# Shaping a nanobody against a BFN domain

A tyrosine on a loop near the target's C-terminus lay within reach of all three CDRs of the starting nanobody. Around it were hydrophobic strand residues, a glycine-rich loop and a short acidic helix. The target was a BFN domain-containing protein from Bacillota.

Target sequence: MIEMYVLNVAFFQEGGGFAVLLCDKNNKMVLPIFIGPLEAQSIALALEKQQLPRPITHDLMVNIFQKFGISIQKVVITDIKDGTYYAELYLKDYNNVISVIDSRPSDAIALALRTNSPIYMAPKLIEFTYKYEELIPQ

Starting nanobody: QVQLQESGGGLVQAGGSLRLSCAASGSDVGYFIAGWYRQAPGKQREFVAISLALLINYAGSVKGRFTISRDNAKNTVYLQMNSLEPEDTAVYYCNVLTPGGKYWGQGTQVTVSA

This is the structural model for those sequences.
Amino acid sequence: MIEMYVLNVAFFQEGGGFAVLLCDKNNKMVLPIFIGPLEAQSIALALEKQQLPRPITHDLMVNIFQKFGISIQKVVITDIKDGTYYAELYLKDYNNVISVIDSRPSDAIALALRTNSPIYMAPKLIEFTYKYEELIPQ
Amino acid sequence: QVQLQESGGGLVQAGGSLRLSCAASGSDVGYFIAGWYRQAPGKQREFVAISLALLINYAGSVKGRFTISRDNAKNTVYLQMNSLEPEDTAVYYCNVLTPGGKYWGQGTQVTVSA
Repeated sequence: MIEMYVLNVAFFQEGGGFAVLLCDKNNKMVLPIFIGPLEAQSIALALEKQQLPRPITHDLMVNIFQKFGISIQKVVITDIKDGTYYAELYLKDYNNVISVIDSRPSDAIALALRTNSPIYMAPKLIEFTYKYEELIPQ
Repeated sequence: QVQLQESGGGLVQAGGSLRLSCAASGSDVGYFIAGWYRQAPGKQREFVAISLALLINYAGSVKGRFTISRDNAKNTVYLQMNSLEPEDTAVYYCNVLTPGGKYWGQGTQVTVSA
């Protein structure tokens, strides 16, 4: 598993598409993940550490986890199959029991940012990355 | 599945211009990240240009001479190559990342004569 951080959220102006850009800790490779507009907004808010007057869905989910003694141990971007991206949330409850929950990467990332939880990428996804130096001018 | 068709290569004299095209077709093309790479005989494939939304970057050797652009209505990526030099002689490949996967074209030959 390769530890990643959220580099940015990119907006594709002609068509309104969004991608979250995950980068490894050594700034060698970037994994783009295409996401929806609401999920892009949620991730962008968390990156900028902004809170709206009312909790949005991912804020509500964190509040529920806190109320019931649930913590996020890690999130893992696991696969891309037939145009669908897969992730796993590793949750620990108040009894220290670990549960693995299927998730969209966008939701997992939005939650990880709000809880400062580590994000990982499965090595099989390296083929979908771009070199950091090719995307980011030095 | 997405198929990429490159075109626009050929023979040109030094100082000339060419425009390469890469048309993406198939189901679920959607939004995409596009790039151009090239491979000269006896050399490794090297980066030329990339377009990711508003992020555009070029290899130093082509900056100022080459321009990547796209027509999203036609799902087509372009590489405008100006002030061509013999050192630009290579097979040029387009690369596209869509929600459905990462795809490579078959390549188009560019030959720049002195």

All structures and binding effects described here were computed, not measured. Numbering is sequential along each chain, rather than by an antibody scheme. Every change was made in the nanobody, and each mutant was compared with the template, the best design up to that point.

## The hydrophobic patch and the glycine-rich loop

The mutant I50→V + L52→M + T98→V was predicted to weaken binding greatly. In CDR2, the shorter V50 no longer reached the target's central tyrosine, Y130, and M52 lost target L21. The binder's I33 also left target F34. Thinner hydrophobic packing probably contributed.

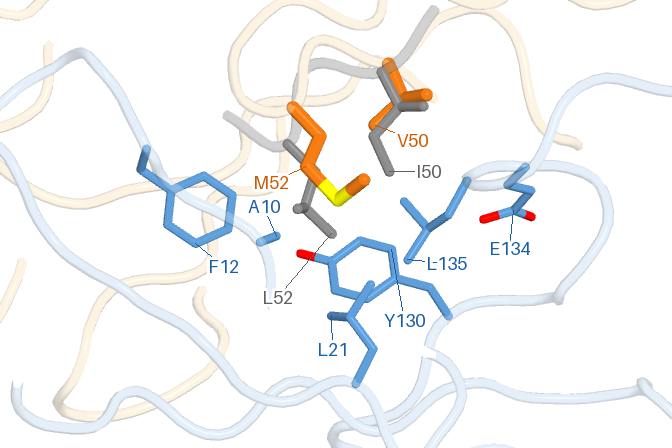
I50→V and L52→M near target F12, L21, Y130 and L135, with old side chains gray, new ones orange and target residues blue. Only one of the repeated predictions is pictured each time, with dashes for its possible hydrogen bonds; the discussion ignores those that don't recur across predictions.

With Y31→D + A53→G, predicted affinity rose, and this mutant became the template. In CDR1, D31 gave up the tyrosine's contact with target F34 but met F12 and hydrogen-bonded to the backbone of G17 as well as G15. A small carboxylate may suit this exposed backbone, although G53, which only grazed target F12, could share the credit.

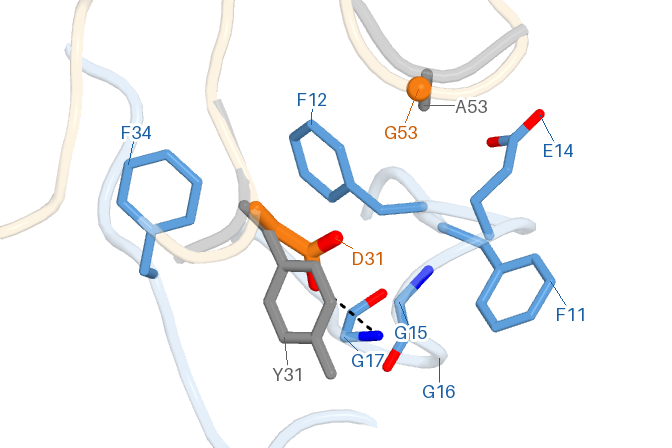
Y31→D and A53→G near target F12, G15, G17 and F34.

L52→Y + L97→K was expected to reduce affinity. Y52 gained a hydrogen bond to the backbone of target L135 but lost L21, while K97 in CDR3 traded target F34 for a hydrogen bond to Y85. The new polar bonds apparently did not repay the lost nonpolar contact.

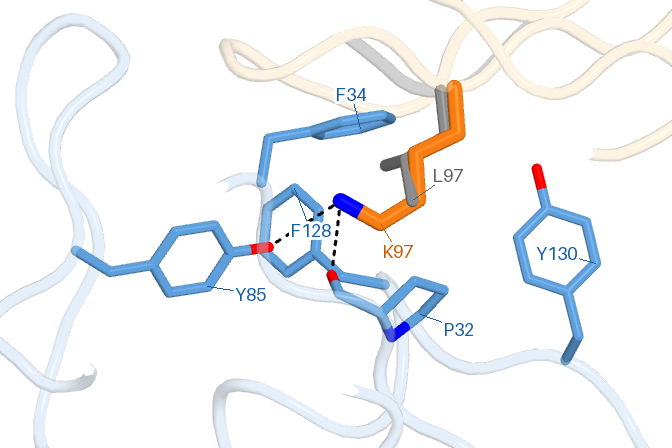
L97→K near target P32, F34, Y85 and Y130.

## CDR2 and CDR3 along the C-terminal segment

For N57→S + P99→R + G101→L, predicted affinity fell sharply. The binder's N57 had hydrogen-bonded to the backbone of target E133 and E134, and serine kept only the E134 bond. R99 largely lost proline's contact with target F34. These losses may have outweighed L101's new contacts with target G83 and F128.

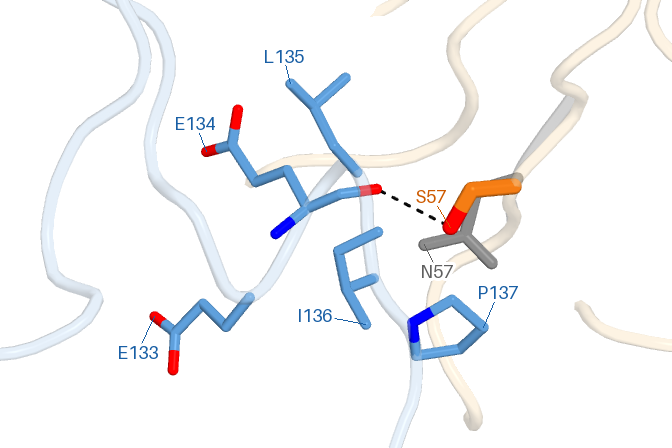
N57→S beside target E133 to P137.

I50→P + L55→R + G101→I was also expected to reduce affinity severely. The complex could not be modelled reliably, so its contacts offered no explanation. Proline may have distorted the backbone where I50 had rested against target Y130 and L135.

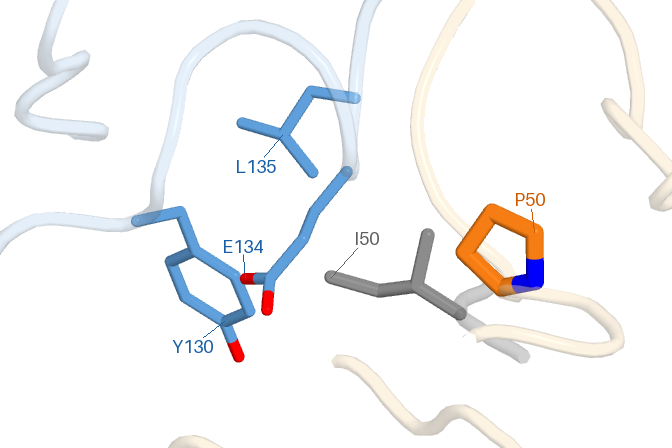
I50→P near target Y130, E134 and L135.

The changes L55→K + N95→S + V96→G brought a steep fall in predicted affinity. Neither residue at position 55 held the target steadily. However, S95 lost asparagine's hydrogen bond to target Y130, and the binder's D31 slipped from target F12 and G15, suggesting a disturbance beyond CDR3.

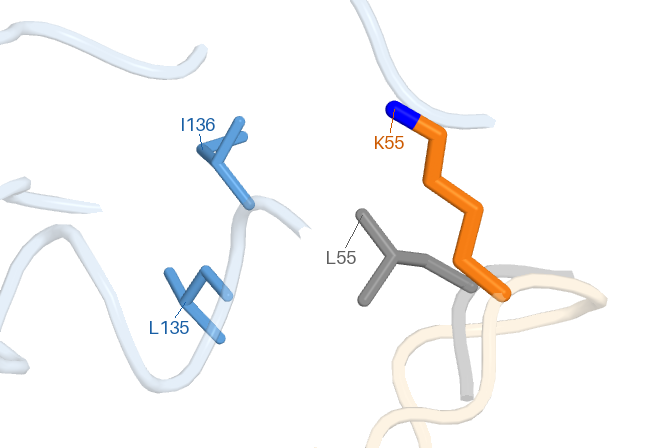
L55→K near target L135 and I136.

## CDR1 and the aromatic residues

G30→I + L97→M was predicted to strengthen binding and gave the next template. I30 reached target E14 and G15, where glycine had made no stable contact. Flexible, nonpolar M97 kept target P32 and Y130 and exchanged F34 for F128. The binder's framework R70 also formed a salt bridge with target E14, although D31 now lay near that like charge. Either change could have been responsible.

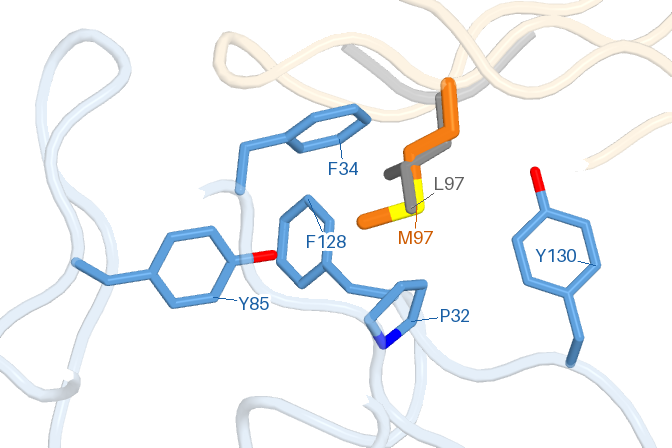
L97→M among target P32, F34, F128 and Y130.

Predicted affinity dropped steeply with D31→Y + G100→Y. Unlike the starting tyrosine, this Y31 made no lasting contact, and the bonds to the target's glycine-rich loop vanished. Y100 met target D82 and G83, while the binder's F32 replaced I33 against target F12 and F34, suggesting that CDR1 had shifted.

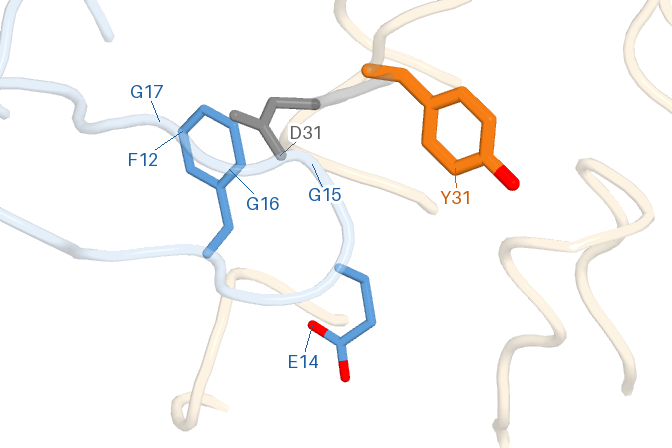
D31→Y near target F12, G15 and G17.

I33→Q + L52→K was predicted to weaken binding drastically, and no dependable binding geometry emerged. I33 had touched target F12, P32, F34 and Y130, and L52 had touched F12, L21 and L135. Polar replacements were probably costly to bury against this oily surface.

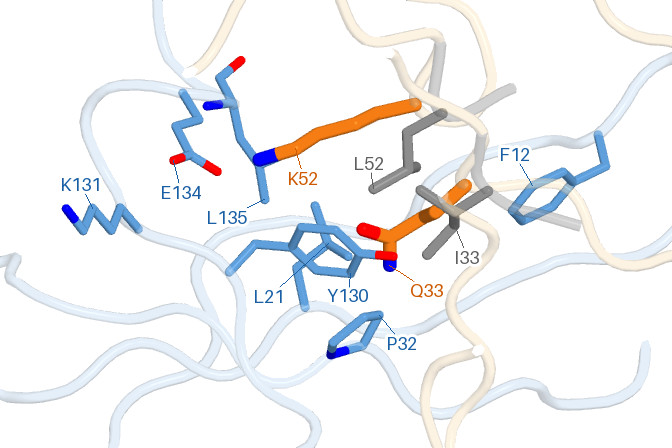
I33→Q and L52→K, laid onto the template's pose, near target F12, L21, P32, Y130 and L135.

## The rim near the acidic helix

The pair N57→K + G101→N was expected to reduce affinity considerably. Despite the nearby target glutamates, K57 formed no salt bridge, and the backbone hydrogen bonds disappeared. N101 merely brushed target G83 and F128. Hydrogen-bond geometry seemed to matter more at this rim than opposite charge.

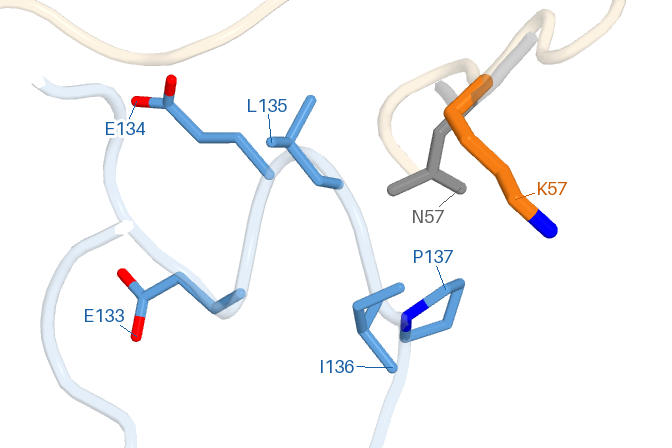
N57→K beside target E133 to P137.

With L54→R + N57→I, predicted affinity again fell far. Position 54 stayed peripheral. I57 lay against target L135, I136 and P137, but its hydrocarbon side chain could not reproduce the amide's hydrogen bonds. The binder's L52 also lost target L21.

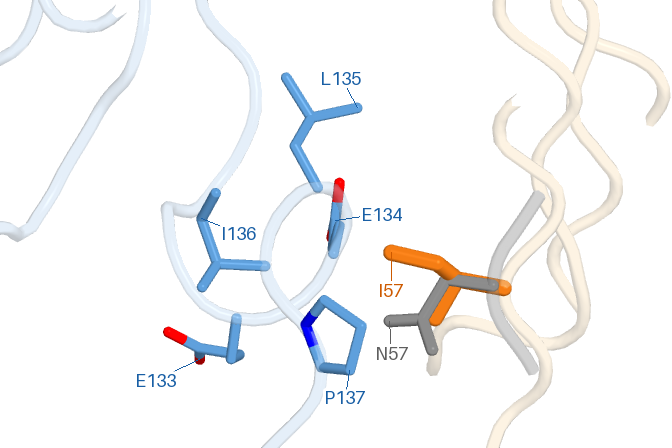
N57→I beside target E133 to P137.

V29→L + L55→I + T98→D was expected to enhance affinity and was carried forward as the template. The contacts did not explain the gain. L29 stayed off the target, I55 touched target L135 more lightly than leucine had in the template, and D98 only skimmed target F34 and Y85. Even the salt bridge from binder R70 to target E14 was lost.

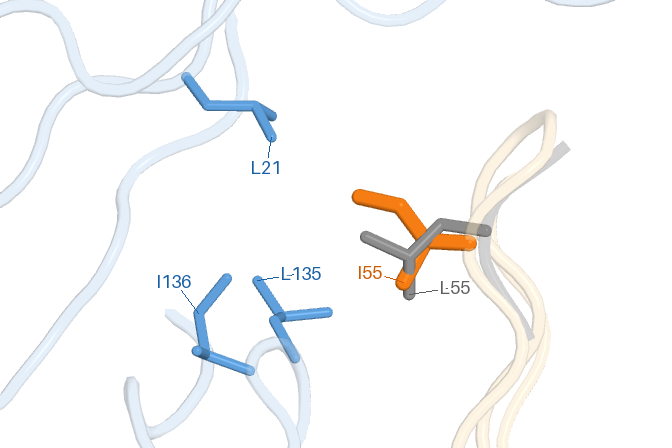
L55→I near target L21, L135 and I136.

N57→R + N95→L lowered predicted affinity sharply and left the position of the nanobody uncertain. Both changes removed an amide that had hydrogen-bonded to the target, at the E133 and E134 backbone and at Y130 respectively. Losing these anchors was a plausible cause.

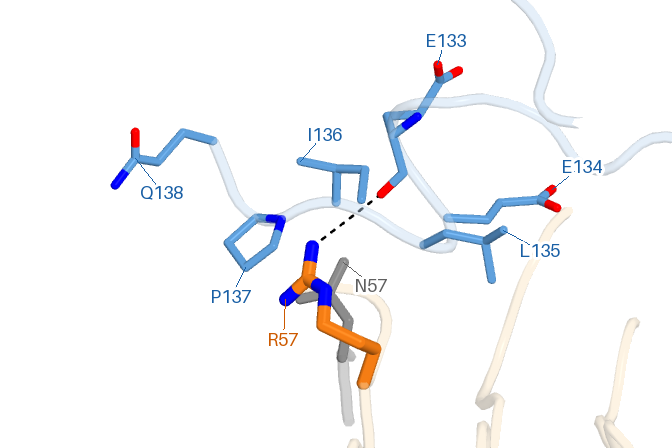
N57→R beside target E133 to Q138.

## Polar anchors and nonpolar packing around the site

D31→N + M97→K + D98→N was predicted to weaken binding substantially. N31 removed the like-charge pairing with target E14 and touched F34, but lost the G15 hydrogen bond. K97 again bonded to target Y85 while losing F34, which M97 had reached in this template. N98 remained marginal. A charged group may be poorly suited to the nonpolar surroundings of position 97.

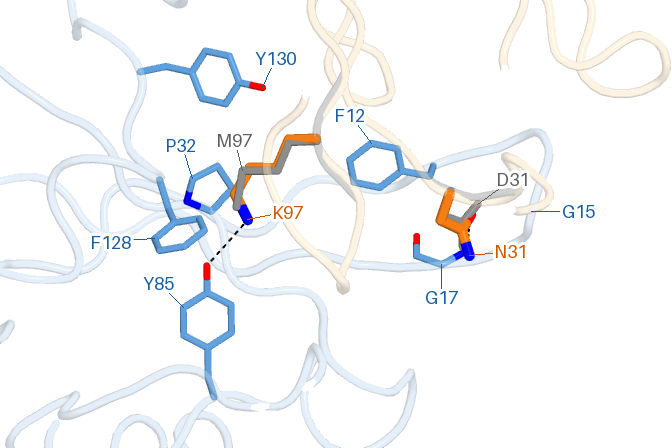
D31→N and M97→K near target G15, G17, Y85 and Y130.

A large fall in predicted affinity followed D31→W + I50→M + G101→S. M50 preserved contact with target Y130 and L135, and S101 still only grazed F128. W31, however, made no stable contact, so the loss of aspartate's backbone bonds was the clearest suspect.

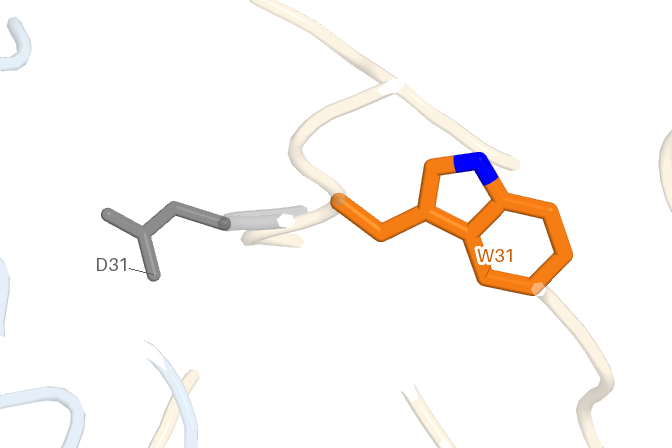
D31→W, with the old binder laid onto the new pose and no target residue close enough to be drawn.

F32→M + N57→R + D98→S was expected to reduce affinity greatly. Positions 32 and 98 had little contact before or after. R57 lay along target E134, L135 and P137 without hydrogen bonds or a salt bridge, again suggesting that asparagine's fit was hard to replace.

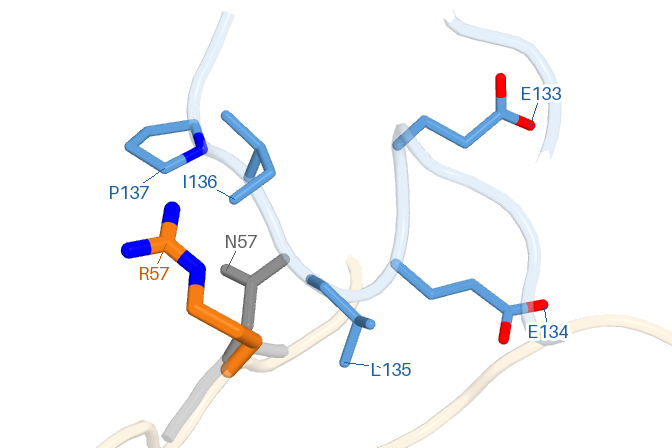
N57→R beside target E133 to P137.

For I33→M + G101→Y, predicted affinity fell markedly. M33 kept target Y130 and gained L135 but abandoned F12, P32 and F34, while Y101 made only glancing contacts. The binder's L54 gained a backbone hydrogen bond to target F11, apparently too little to offset the lost central packing.

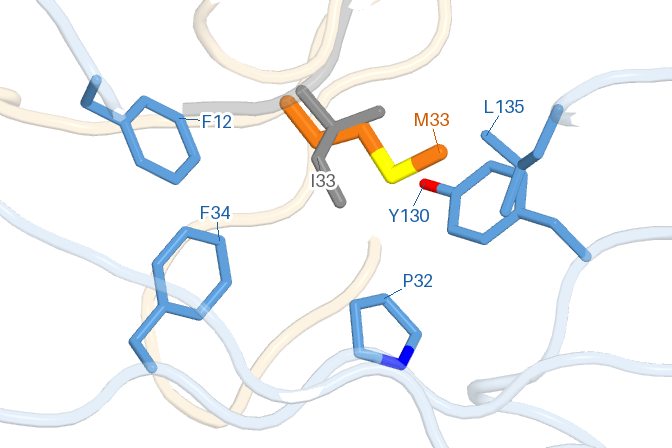
I33→M among target F12, P32, F34, Y130 and L135.

## What the target wants from a binder

The best design carried V29→L + G30→I + Y31→D + A53→G + L55→I + L97→M + T98→D. Its interface was modelled with confidence, and its predicted affinity was far above that of the starting nanobody.

Final nanobody: QVQLQESGGGLVQAGGSLRLSCAASGSDLIDFIAGWYRQAPGKQREFVAISLGLIINYAGSVKGRFTISRDNAKNTVYLQMNSLEPEDTAVYYCNVMDPGGKYWGQGTQVTVSA

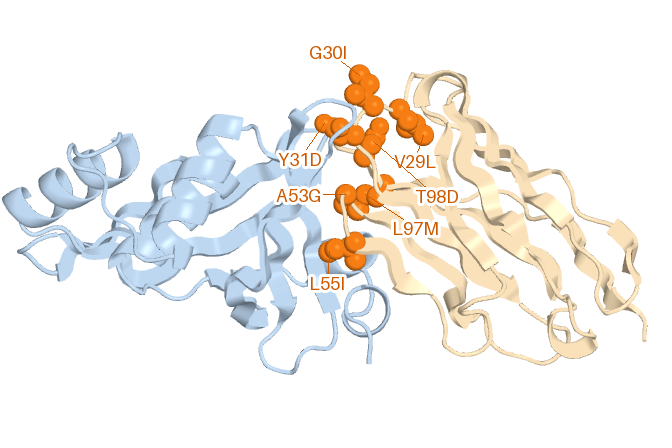
The final complex, with the target pale blue, the binder pale orange and side chains that differ from the start as orange spheres.

Because changes always came in groups, the preferences of single positions remained inferences. The predictions favored a nonpolar center, with binder I33, I50, L52 and M97 covering target F12, L21, P32, F34, F128, Y130 and L135, and binder P99 resting on F34.

They also favored short polar side chains as anchors: binder D31 at the backbone of target G15 and G17, N57 at the backbone of E133 and E134, and N95 at Y130. The binder's Y37 and K102, never varied, added hydrogen bonds to target E134 and the T129 backbone.

The predictions argued against polar or charged residues in the center, large aromatics at binder position 31, and every replacement tried for N57, even those opposite in charge to the target's glutamates. Glycine was the safest choice at binder position 101, although its replacements always accompanied changes at established contacts.